# Replacements in an antibody Fv against trafficking protein particle complex subunit 3

Target sequence: MSRQANRGTESKKMSSELFTLTYGALVTQLCKDYENDEDVNKQLDKMGFNIGVRLIEDFLARSNVGRCHDFRETADVIAKVAFKMYLGITPSITNWSPAGDEFSLILENNPLVDFVELPDNHSSLIYSNLLCGVLRGALEMVQMAVEAKFVQDTLKGDGVTEIRMRFIRRIEDNLPAGEE

Starting Fv: VH: EVQLVESGGGLVQPGGSLRLSCAASGFTFSRSEMNWVRQAPGKGLEWVGEISSKLLGSTTHYAESVKGRFTISRDDSKNSLYLQMNSLKTEDTAVYYCARQGTHRKIGGKWYPVYPPWGQGTTVTVSS VL: DIVMTQTPLSLSVTPGQPASISCKSSQSLQFSNGYSELNWVLQKPGQSPQRLIYEGSNRDSGVPDRFSGSGSGTDFTLKISRVEAEDVGVYYCMQERSYWTFGQGTKLEIK

This is the structural model for those sequences.
């Protein structure tokens, strides 16, 4: 009985490490395919978005999370449930805007960068930018347009890794805007 | 074209029950958050409650004046919203509207509103 | 709940003259980017409510340019530069920042 529980933990760890190494290969290939870091960042965000769109149904099914009534509940769900479920970490939530529409996720540990050292010539690369795409894509499926961006990164020598989140608009699904 | 059509209103005695329906078309109903709003004769608009999308578990919230007596539900296969009203009081006499949560669409970097028309309403009269 | 307070509750206007309606919210409706989640809704006699202004100042499609919305945060104003007979009805402000709440309504009549 305890051996089966340990096997589940071991399997999850191996899958996480395989993903981290595969992600590194992806970033490396994108750096070869695109002329500058800014284009690589865009591709990572776009790929993350497509992942997030597909991931949200799995997340909602596994977590039983319902509708969040405000952005503070959304932040709690992201930090305490989603990041824990998929990355095994629980970011801190800080720096709330007065309107309650912006906050920061502080990551003490980013498992995606466990095997990574950035060369000096990639100073504009946002290595983990896939995460911002995933957040944006997942939230759009529940009709929330958000902005997500890295504002600090330990790979670049900052003291912490920080993602800034901002609510923009509630999104219409499947209807042309401005039907006039 | 977005359309919402309410039905099921009528005359009922205090303590009775009534079920209202709202038929929706012209948008993806199962992904939409929906609201009920009412208007008593000669009075202003009053929010009754909401129901979230199917993906978010169709969770409901109610105005305090109706909590415990009214139940909002949806049938996404029929594109229909329902309001079950129990233990009706004379104060519940009103025209009842269904309304879709306001949303936006982004075109060319700019945000535009989606027109969320209200239904035409259905009248509920609670009297002896 | 966010309380919405309208003034005046009734307005009688000679055709061609301006009209102004005030709406105050108990909490700020403004987001960090400066826009506010405030709508103006008109209910003409015998009709369903219809939105005129969204996000405090933007006219909906088909709304005449004599209607203008202004304000931010907690204080909002709807102005009609020249009132016409078709403008008769009850005007409501409402907010979507949280669970919907409405002002008491302002009944506009023609003299």
């Amino acid at each position: 009985m305890s051996r089966q529980a340990n096997r589940g933990t071991e399997s999850k760890k191996m899958s996480s490490e395989l993903f981290t190494l595969t992600y590194g290969a992806l970033v490396t290939q994108l750096c070869k395919d695109y002329e500058n870091d800014e284009d690589v960042n865009k591709q990572l965000d776009k790929m993350g978005f497509n992942i997030g769109v597909r991931l949200i149904e799995d997340f909602l099914a596994r977590s039983n999370v319902g509708r969040c009534h405000d952005f503070r509940e959304t932040a709690d769900v992201i930090a305490k449930v989603a990041f824990k479920m998929y990355l095994g970490i629980t970011p801190s939530i800080t720096n709330w805007s007065p309107a309650g529409d912006e906050f920061s996720l502080i990551l003490e540990n980013n498992p995606l960068v466990d095997f990574v050292e950035l060369p000096d010539n990639h100073s504009s690369l946002i290595y983990s930018n896939l995460l911002c795409g995933v957040l944006r894509g997942a939230l759009e499926m529940v009709q929330m347009a958000v902005e997500a961006k890295f504002v600090q990164d330990t790979l670049k020598g900052d003291g912490v890794t920080e993602i800034r989140m901002r609510f923009i608009r509630r999104i219409e699904d499947n209807l042309p805007a401005g039907e006039e | 074209e977005v359309q919402l059509v309410e039905s099921g209103g009528g005359l009922v005695q205090p303590g009775g029950s009534l079920r209202l329906s709202c038929a929706a078309s012209g948008f993806t109903f199962s992904r939409s958050e929906m609201n009920w709003v009412r208007q008593a004769p000669g009075k202003g608009l009053e929010w009754v409650g909401e129901i979230s999308s199917k993906l978010l578990g169709s969770t409901t919230h109610y105005a305090e004046s109706v909590k415990g007596r009214f139940t909002i539900s949806r049938d996404d296969s029929k594109n229909s919203l329902y309001l079950q009203m129990n233990s009706l009081k004379t104060e519940d006499t009103a025209v009842y509207y269904c309304a879709r949560q306001g949303t936006h669409r982004k075109i060319g970097g700019k945000w535009y509103p989606v027109y969320p028309p209200w239904g035409q309403g259905t009248t509920v009269t609670v009297s002896s | 709940d966010i309380v919405m307070t309208q003034t005046p509750l009734s307005l009688s206007v000679t055709p061609g003259q301006p009209a102004s309606i005030s709406c105050k919210s108990s909490q700020s409706l403004q987001f960090s980017n400066g826009y506010s989640e405030l709508n103006w809704v008109l209910q003409k006699p015998g009709q369903s409510p219809q939105r005129l202004i969204y996000e405090g100042s933007n006219r909906d499609s088909g709304v005449p340019d004599r209607f203008s919305g202004s304000g931010s945060g907690t204080d909002f104003t709807l102005k009609i530069s020249r009132v016409e007979a078709e403008d008769v009805g009850v005007y409501y402000c409402m907010q979507e920042r949280s669970y919907w709440t409405f002002g008491q309504g302002t009944k506009l009549e023609i003299k």

Numbering runs sequentially along each chain, with no antibody scheme. Binder residues carry VH or VL, and unprefixed residues belong to the target. None of these antibodies was made or assayed; all structures and binding outcomes are predictions.

The site centred on the target stretch from F167 to D173, a strand running into a loop, with the backbone of CDR-H3 paired alongside it. CDR-H2 lay against L60, R67 and V142, while VL reached H69, A99, D101, F167 and R169.

## Round 1: VH W111Y and VL Y35R

With VH W111Y in CDR-H3 and VL Y35R in CDR-L1, the design ranked better than the start and became the incumbent. VH Y111 covered A145, I168, R169 and I171 as the tryptophan had, so a smaller ring apparently sufficed. VL R35 stayed against R169 despite their like charges and added a hydrogen bond to the I168 backbone.

Elsewhere, VH K106 gained a salt bridge to E140 while approaching the positive R136, and hydrogen bonds from VH T103 to E172 and from the VH H104 side chain to R170 disappeared. Neither replacement could be credited alone.

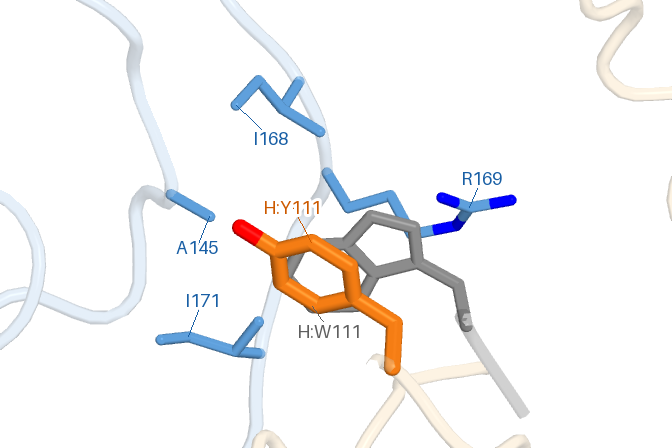
VH W111Y beside A145, I168, R169 and I171, with the old side chain gray, the new one orange and target residues blue. The close-ups each come from a single predicted structure, whose polar contacts are dashed; some don't hold up in repeat predictions, and the text doesn't count them.

## Round 2: VH R105E and VL R97N

Pairing VH R105E in CDR-H3 with VL R97N in CDR-L3 made binding far less likely, by the model. In the incumbent, VH R105 formed a salt bridge with E172, and VL R97 hydrogen-bonded to the A99 backbone. The variant could not be placed reliably, so repulsion from E172 and the shorter reach of asparagine remained only possible causes.

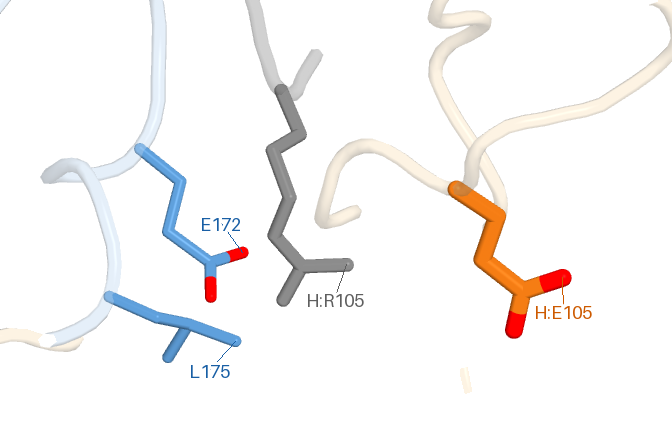
VH R105E laid onto the earlier pose, near E172 and L175.

## Round 3: VH H104D

VH H104D, in CDR-H3, ranked worse and was dropped. The histidine had rested against R169 and hydrogen-bonded to it, while its backbone paired with R170 and E172. Aspartate kept the packing and pairing and formed a salt bridge with R169. These contacts did not explain the decline, though stripping water from a carboxylate may have cost more than the ion pair returned.

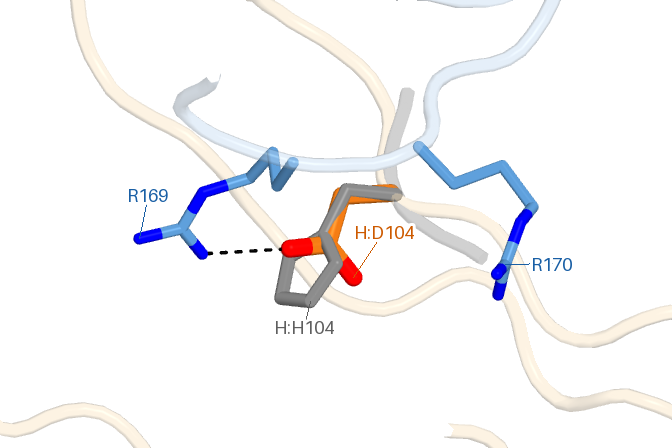
VH H104D with R169 and R170.

## Round 4: VH H104E and VL E96Y

The combination of VH H104E and the CDR-L3 replacement VL E96Y ranked far worse than the incumbent. VH E104 also formed a salt bridge with R169 but lost its backbone pairing with R170. VL Y96 only grazed R170, where VL E96 had made a hydrogen bond through its backbone. VH R105 switched from E172 to D173, suggesting that CDR-H3 had slipped along the target, for which either replacement could have been responsible.

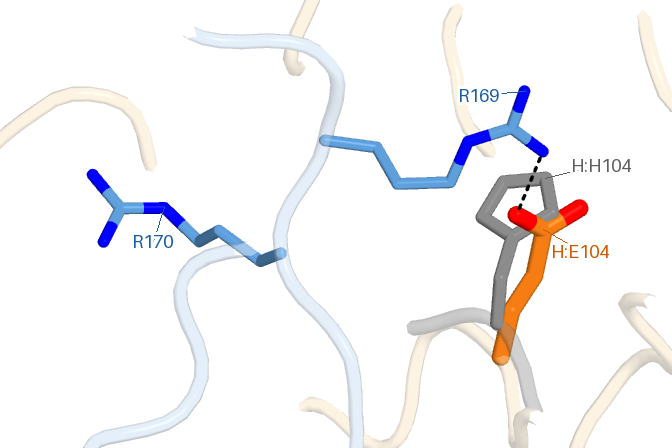
VH H104E with R169 and R170.

## Round 5: VH H104W and VL F31A

By the model, a variant carrying VH H104W and VL F31A was far less likely to bind, and the incumbent stayed. No dependable complex emerged. Alanine removed the CDR-L1 ring that had lain on D101 and F167, and tryptophan may have crowded the space by R169, but the effects could not be separated.

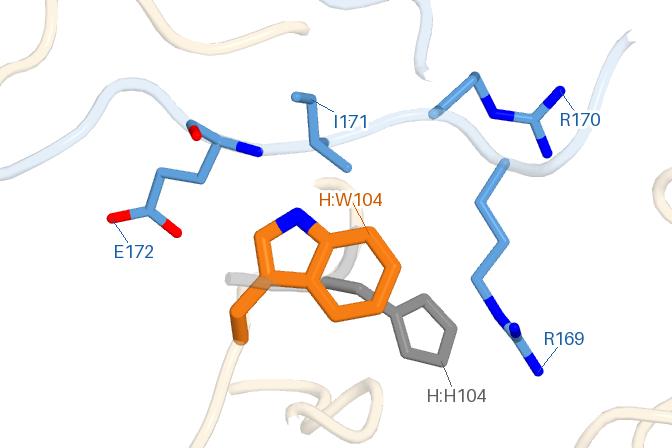
VH H104W superimposed on the earlier pose, alongside R169, R170, I171 and E172.

## Round 6: VH G57M

VH G57M, in CDR-H2, left the ranking essentially unchanged and was not kept. Glycine had made no lasting contact with the target, whereas methionine reached L60. The added hydrophobic contact may have been offset by the cost of ordering a flexible side chain.

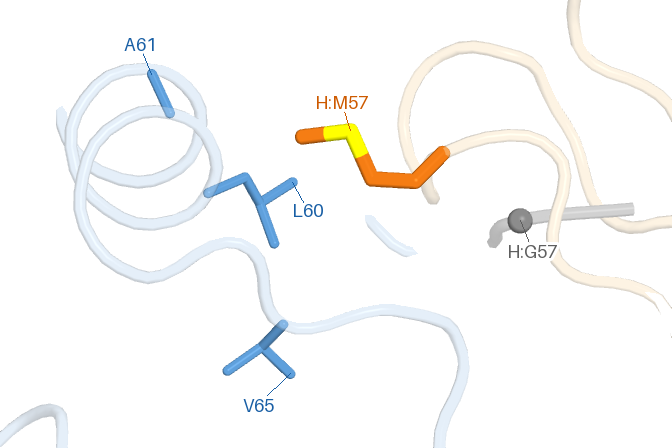
VH G57M near L60, A61 and V65.

## Round 7: VH R31H

The single CDR-H1 replacement VH R31H ranked far worse and was discarded. Arginine had formed a salt bridge with D173 and hydrogen-bonded to the M141 backbone, while its own backbone bonded to Q143. The variant had no trustworthy placement. Histidine, shorter and mostly neutral, probably could not reproduce the side-chain interactions.

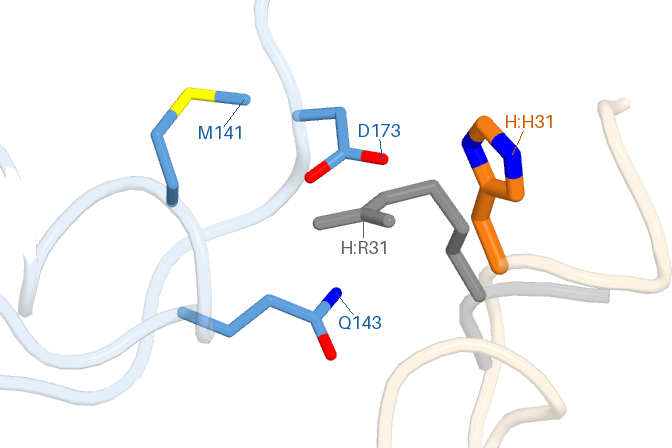
VH R31H overlaid on the earlier pose, with M141, Q143 and D173.

## Round 8: VH L55R and VH H104F

Together, VH L55R in CDR-H2 and VH H104F made binding more likely, by the model, and both were carried forward. Where leucine had touched V142, VH R55 lay along L60 and M141, bonded to the M141 backbone and formed salt bridges with E57 and D173. Its long stem and charged tip seemed suited to a hydrophobic patch edged with acids.

VH F104 gave up the hydrogen bond to R169 but preserved the packing and backbone pairing, possibly with a cation–π attraction. Elsewhere, VH E33 gained a salt bridge to R170 and VH R100 lost one to E172. Each replacement's share of the gain was unresolved.

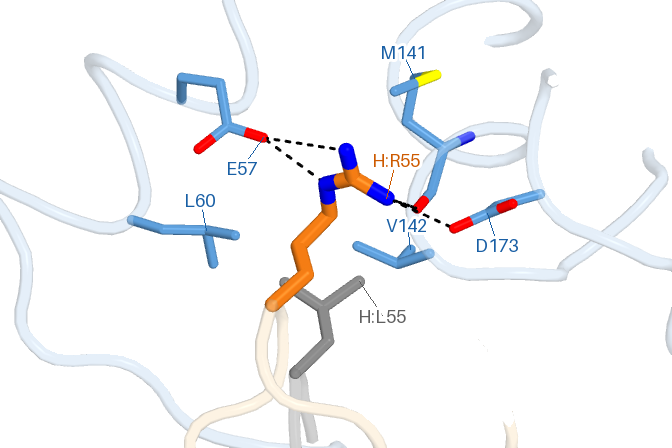
VH L55R among E57, L60, M141, V142 and D173.

## Round 9: VH T103E and VH Y111W

VH T103E, in CDR-H3, combined with the reversion VH Y111W, ranked worse than the new incumbent. Glutamate kept threonine's contacts with R170, I171 and E172 and bonded to Q143, but brought negative charge close to E172. VH W111 lacked tyrosine's contact with I168, and VH K106 lost its salt bridge to E140. Any of these could have contributed.

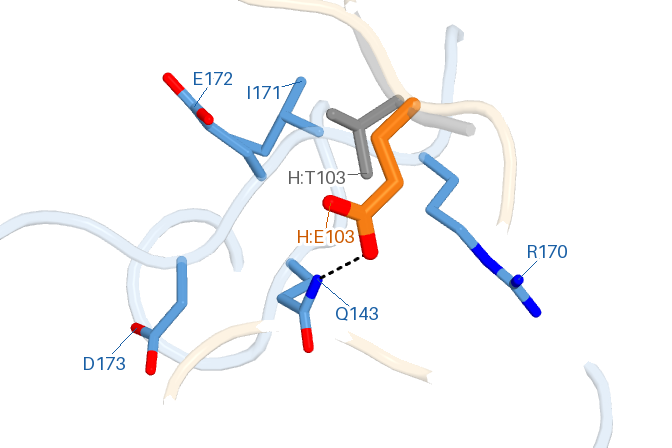
VH T103E with Q143, R170, I171, E172 and D173.

## Round 10: VH T103V

On its own, VH T103V ranked better and gave the next incumbent. Valine touched the same R170, I171 and E172, and VH E33 gained packing against R67. Exchanging a hydroxyl for a methyl preserved the small, β-branched shape and probably avoided burying a polar group that had no partner on the target.

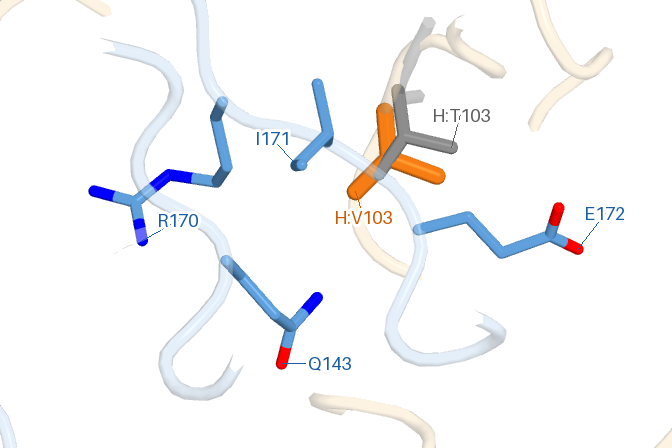
VH T103V with Q143, R170, I171 and E172.

## Round 11: VH R55I and VL R35Y

Binding became less likely, by the model, with VH R55I and the reversion VL R35Y, so both arginines stayed. VH I55 still met L60 but lost M141 and the salt bridge to D173. VL Y35 kept the contacts with I168 and R169 without the like charge. That pointed to VH position 55 as the likelier cause, although it was not isolated.

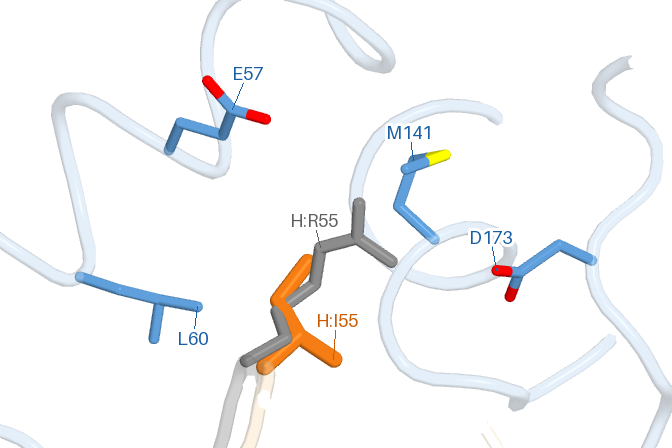
VH R55I near E57, L60, M141 and D173.

## Round 12: VH R31I and VH V103L

VH R31I with VH V103L ranked worse, and neither was retained. VH I31 still touched D173, and VH L103 still met R170, I171 and E172, while VH R55 lost contact with M141. Such similar contacts explained little; lost positive charge near D173 or leucine's extra bulk might have mattered.

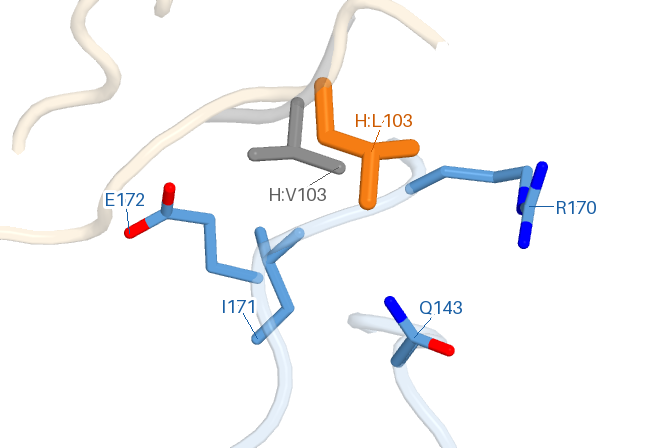
VH V103L beside Q143, R170, I171 and E172.

## Round 13: VH V103Y

The model rated VH V103Y less likely to bind than the incumbent. Tyrosine contacted the same residues as valine, and VH E33 no longer packed against R67. The larger ring found no new partner and may have nudged neighbouring loops.

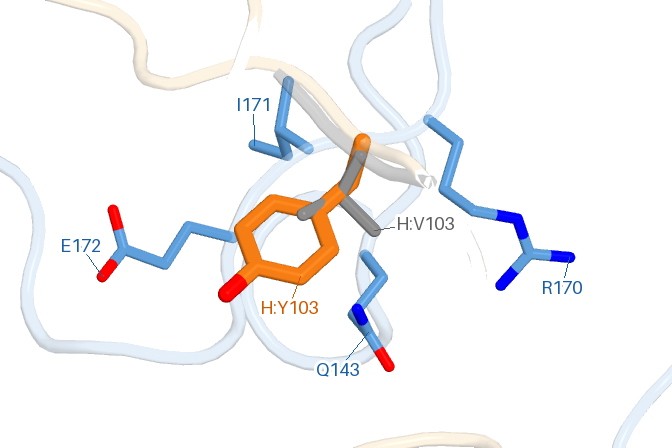
VH V103Y beside Q143, R170, I171 and E172.

## Round 14: VH V103P and VL Y99F

A variant with VH V103P and, in CDR-L3, VL Y99F ranked worse and was set aside. Proline held I171 and E172 but lost R170, and VH E33 again lost its packing against R67. VL F99 stayed against H69 without tyrosine's hydrogen bond. Both the constrained backbone and the missing hydroxyl were plausible costs.

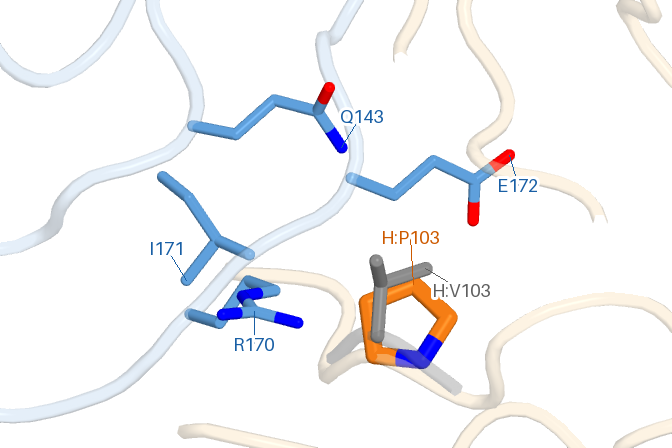
VH V103P with Q143, R170, I171 and E172.

## Round 15: VL F31K

VL F31K ranked worse, leaving the incumbent in place. Lysine abandoned the ring's contacts with D101 and F167 and bonded to the I168 backbone, close to the positive R169. That bond and a new one from VL S32 to S97 apparently did not repay the lost packing and added repulsion.

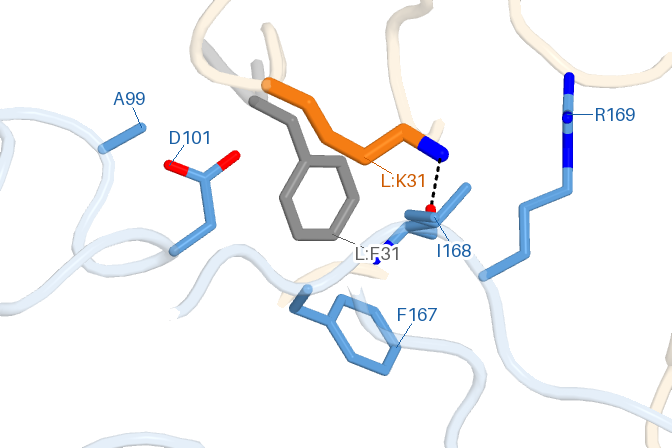
VL F31K among A99, D101, F167, I168 and R169.

## The final design and what the target favored

The best design came from round 10 and ranked far better than the start, with a confidently predicted interface. It carried VH L55R, VH T103V, VH H104F, VH W111Y and VL Y35R.

Final Fv: VH: EVQLVESGGGLVQPGGSLRLSCAASGFTFSRSEMNWVRQAPGKGLEWVGEISSKRLGSTTHYAESVKGRFTISRDDSKNSLYLQMNSLKTEDTAVYYCARQGVFRKIGGKYYPVYPPWGQGTTVTVSS VL: DIVMTQTPLSLSVTPGQPASISCKSSQSLQFSNGRSELNWVLQKPGQSPQRLIYEGSNRDSGVPDRFSGSGSGTDFTLKISRVEAEDVGVYYCMQERSYWTFGQGTKLEIK

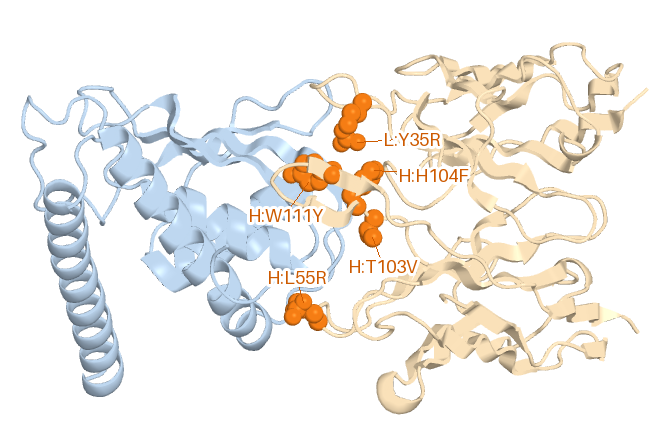
The whole final complex, with the target pale blue, the binder pale orange and side chains that differ from the start as orange spheres.

The predictions favored a CDR-H3 whose backbone paired with R170 and E172. The clearest side-chain preference was for small, nonpolar valine at VH 103. Phenylalanine at VH 104 and tyrosine at VH 111, both against R169, were supported only by paired replacements, as were arginine at VH 55, spanning L60, M141 and D173, and arginine at VL 35 beside I168.

Around that core, the predictions favored keeping VH R31 near D173 and the VL F31 ring on D101 and F167. Less directly, they supported VH R105 opposite E172 and the hydrogen bonds of VL R97 and VL Y99. The acidic VH E33 and VH E50 paired with R67, and VL E55 with R169, but these were never varied.

The model disfavored designs with acids at VH 103 to 105, even when a salt bridge formed, and those with a bulky residue or proline at VH 103. At this site, a new contact did not by itself improve predicted binding.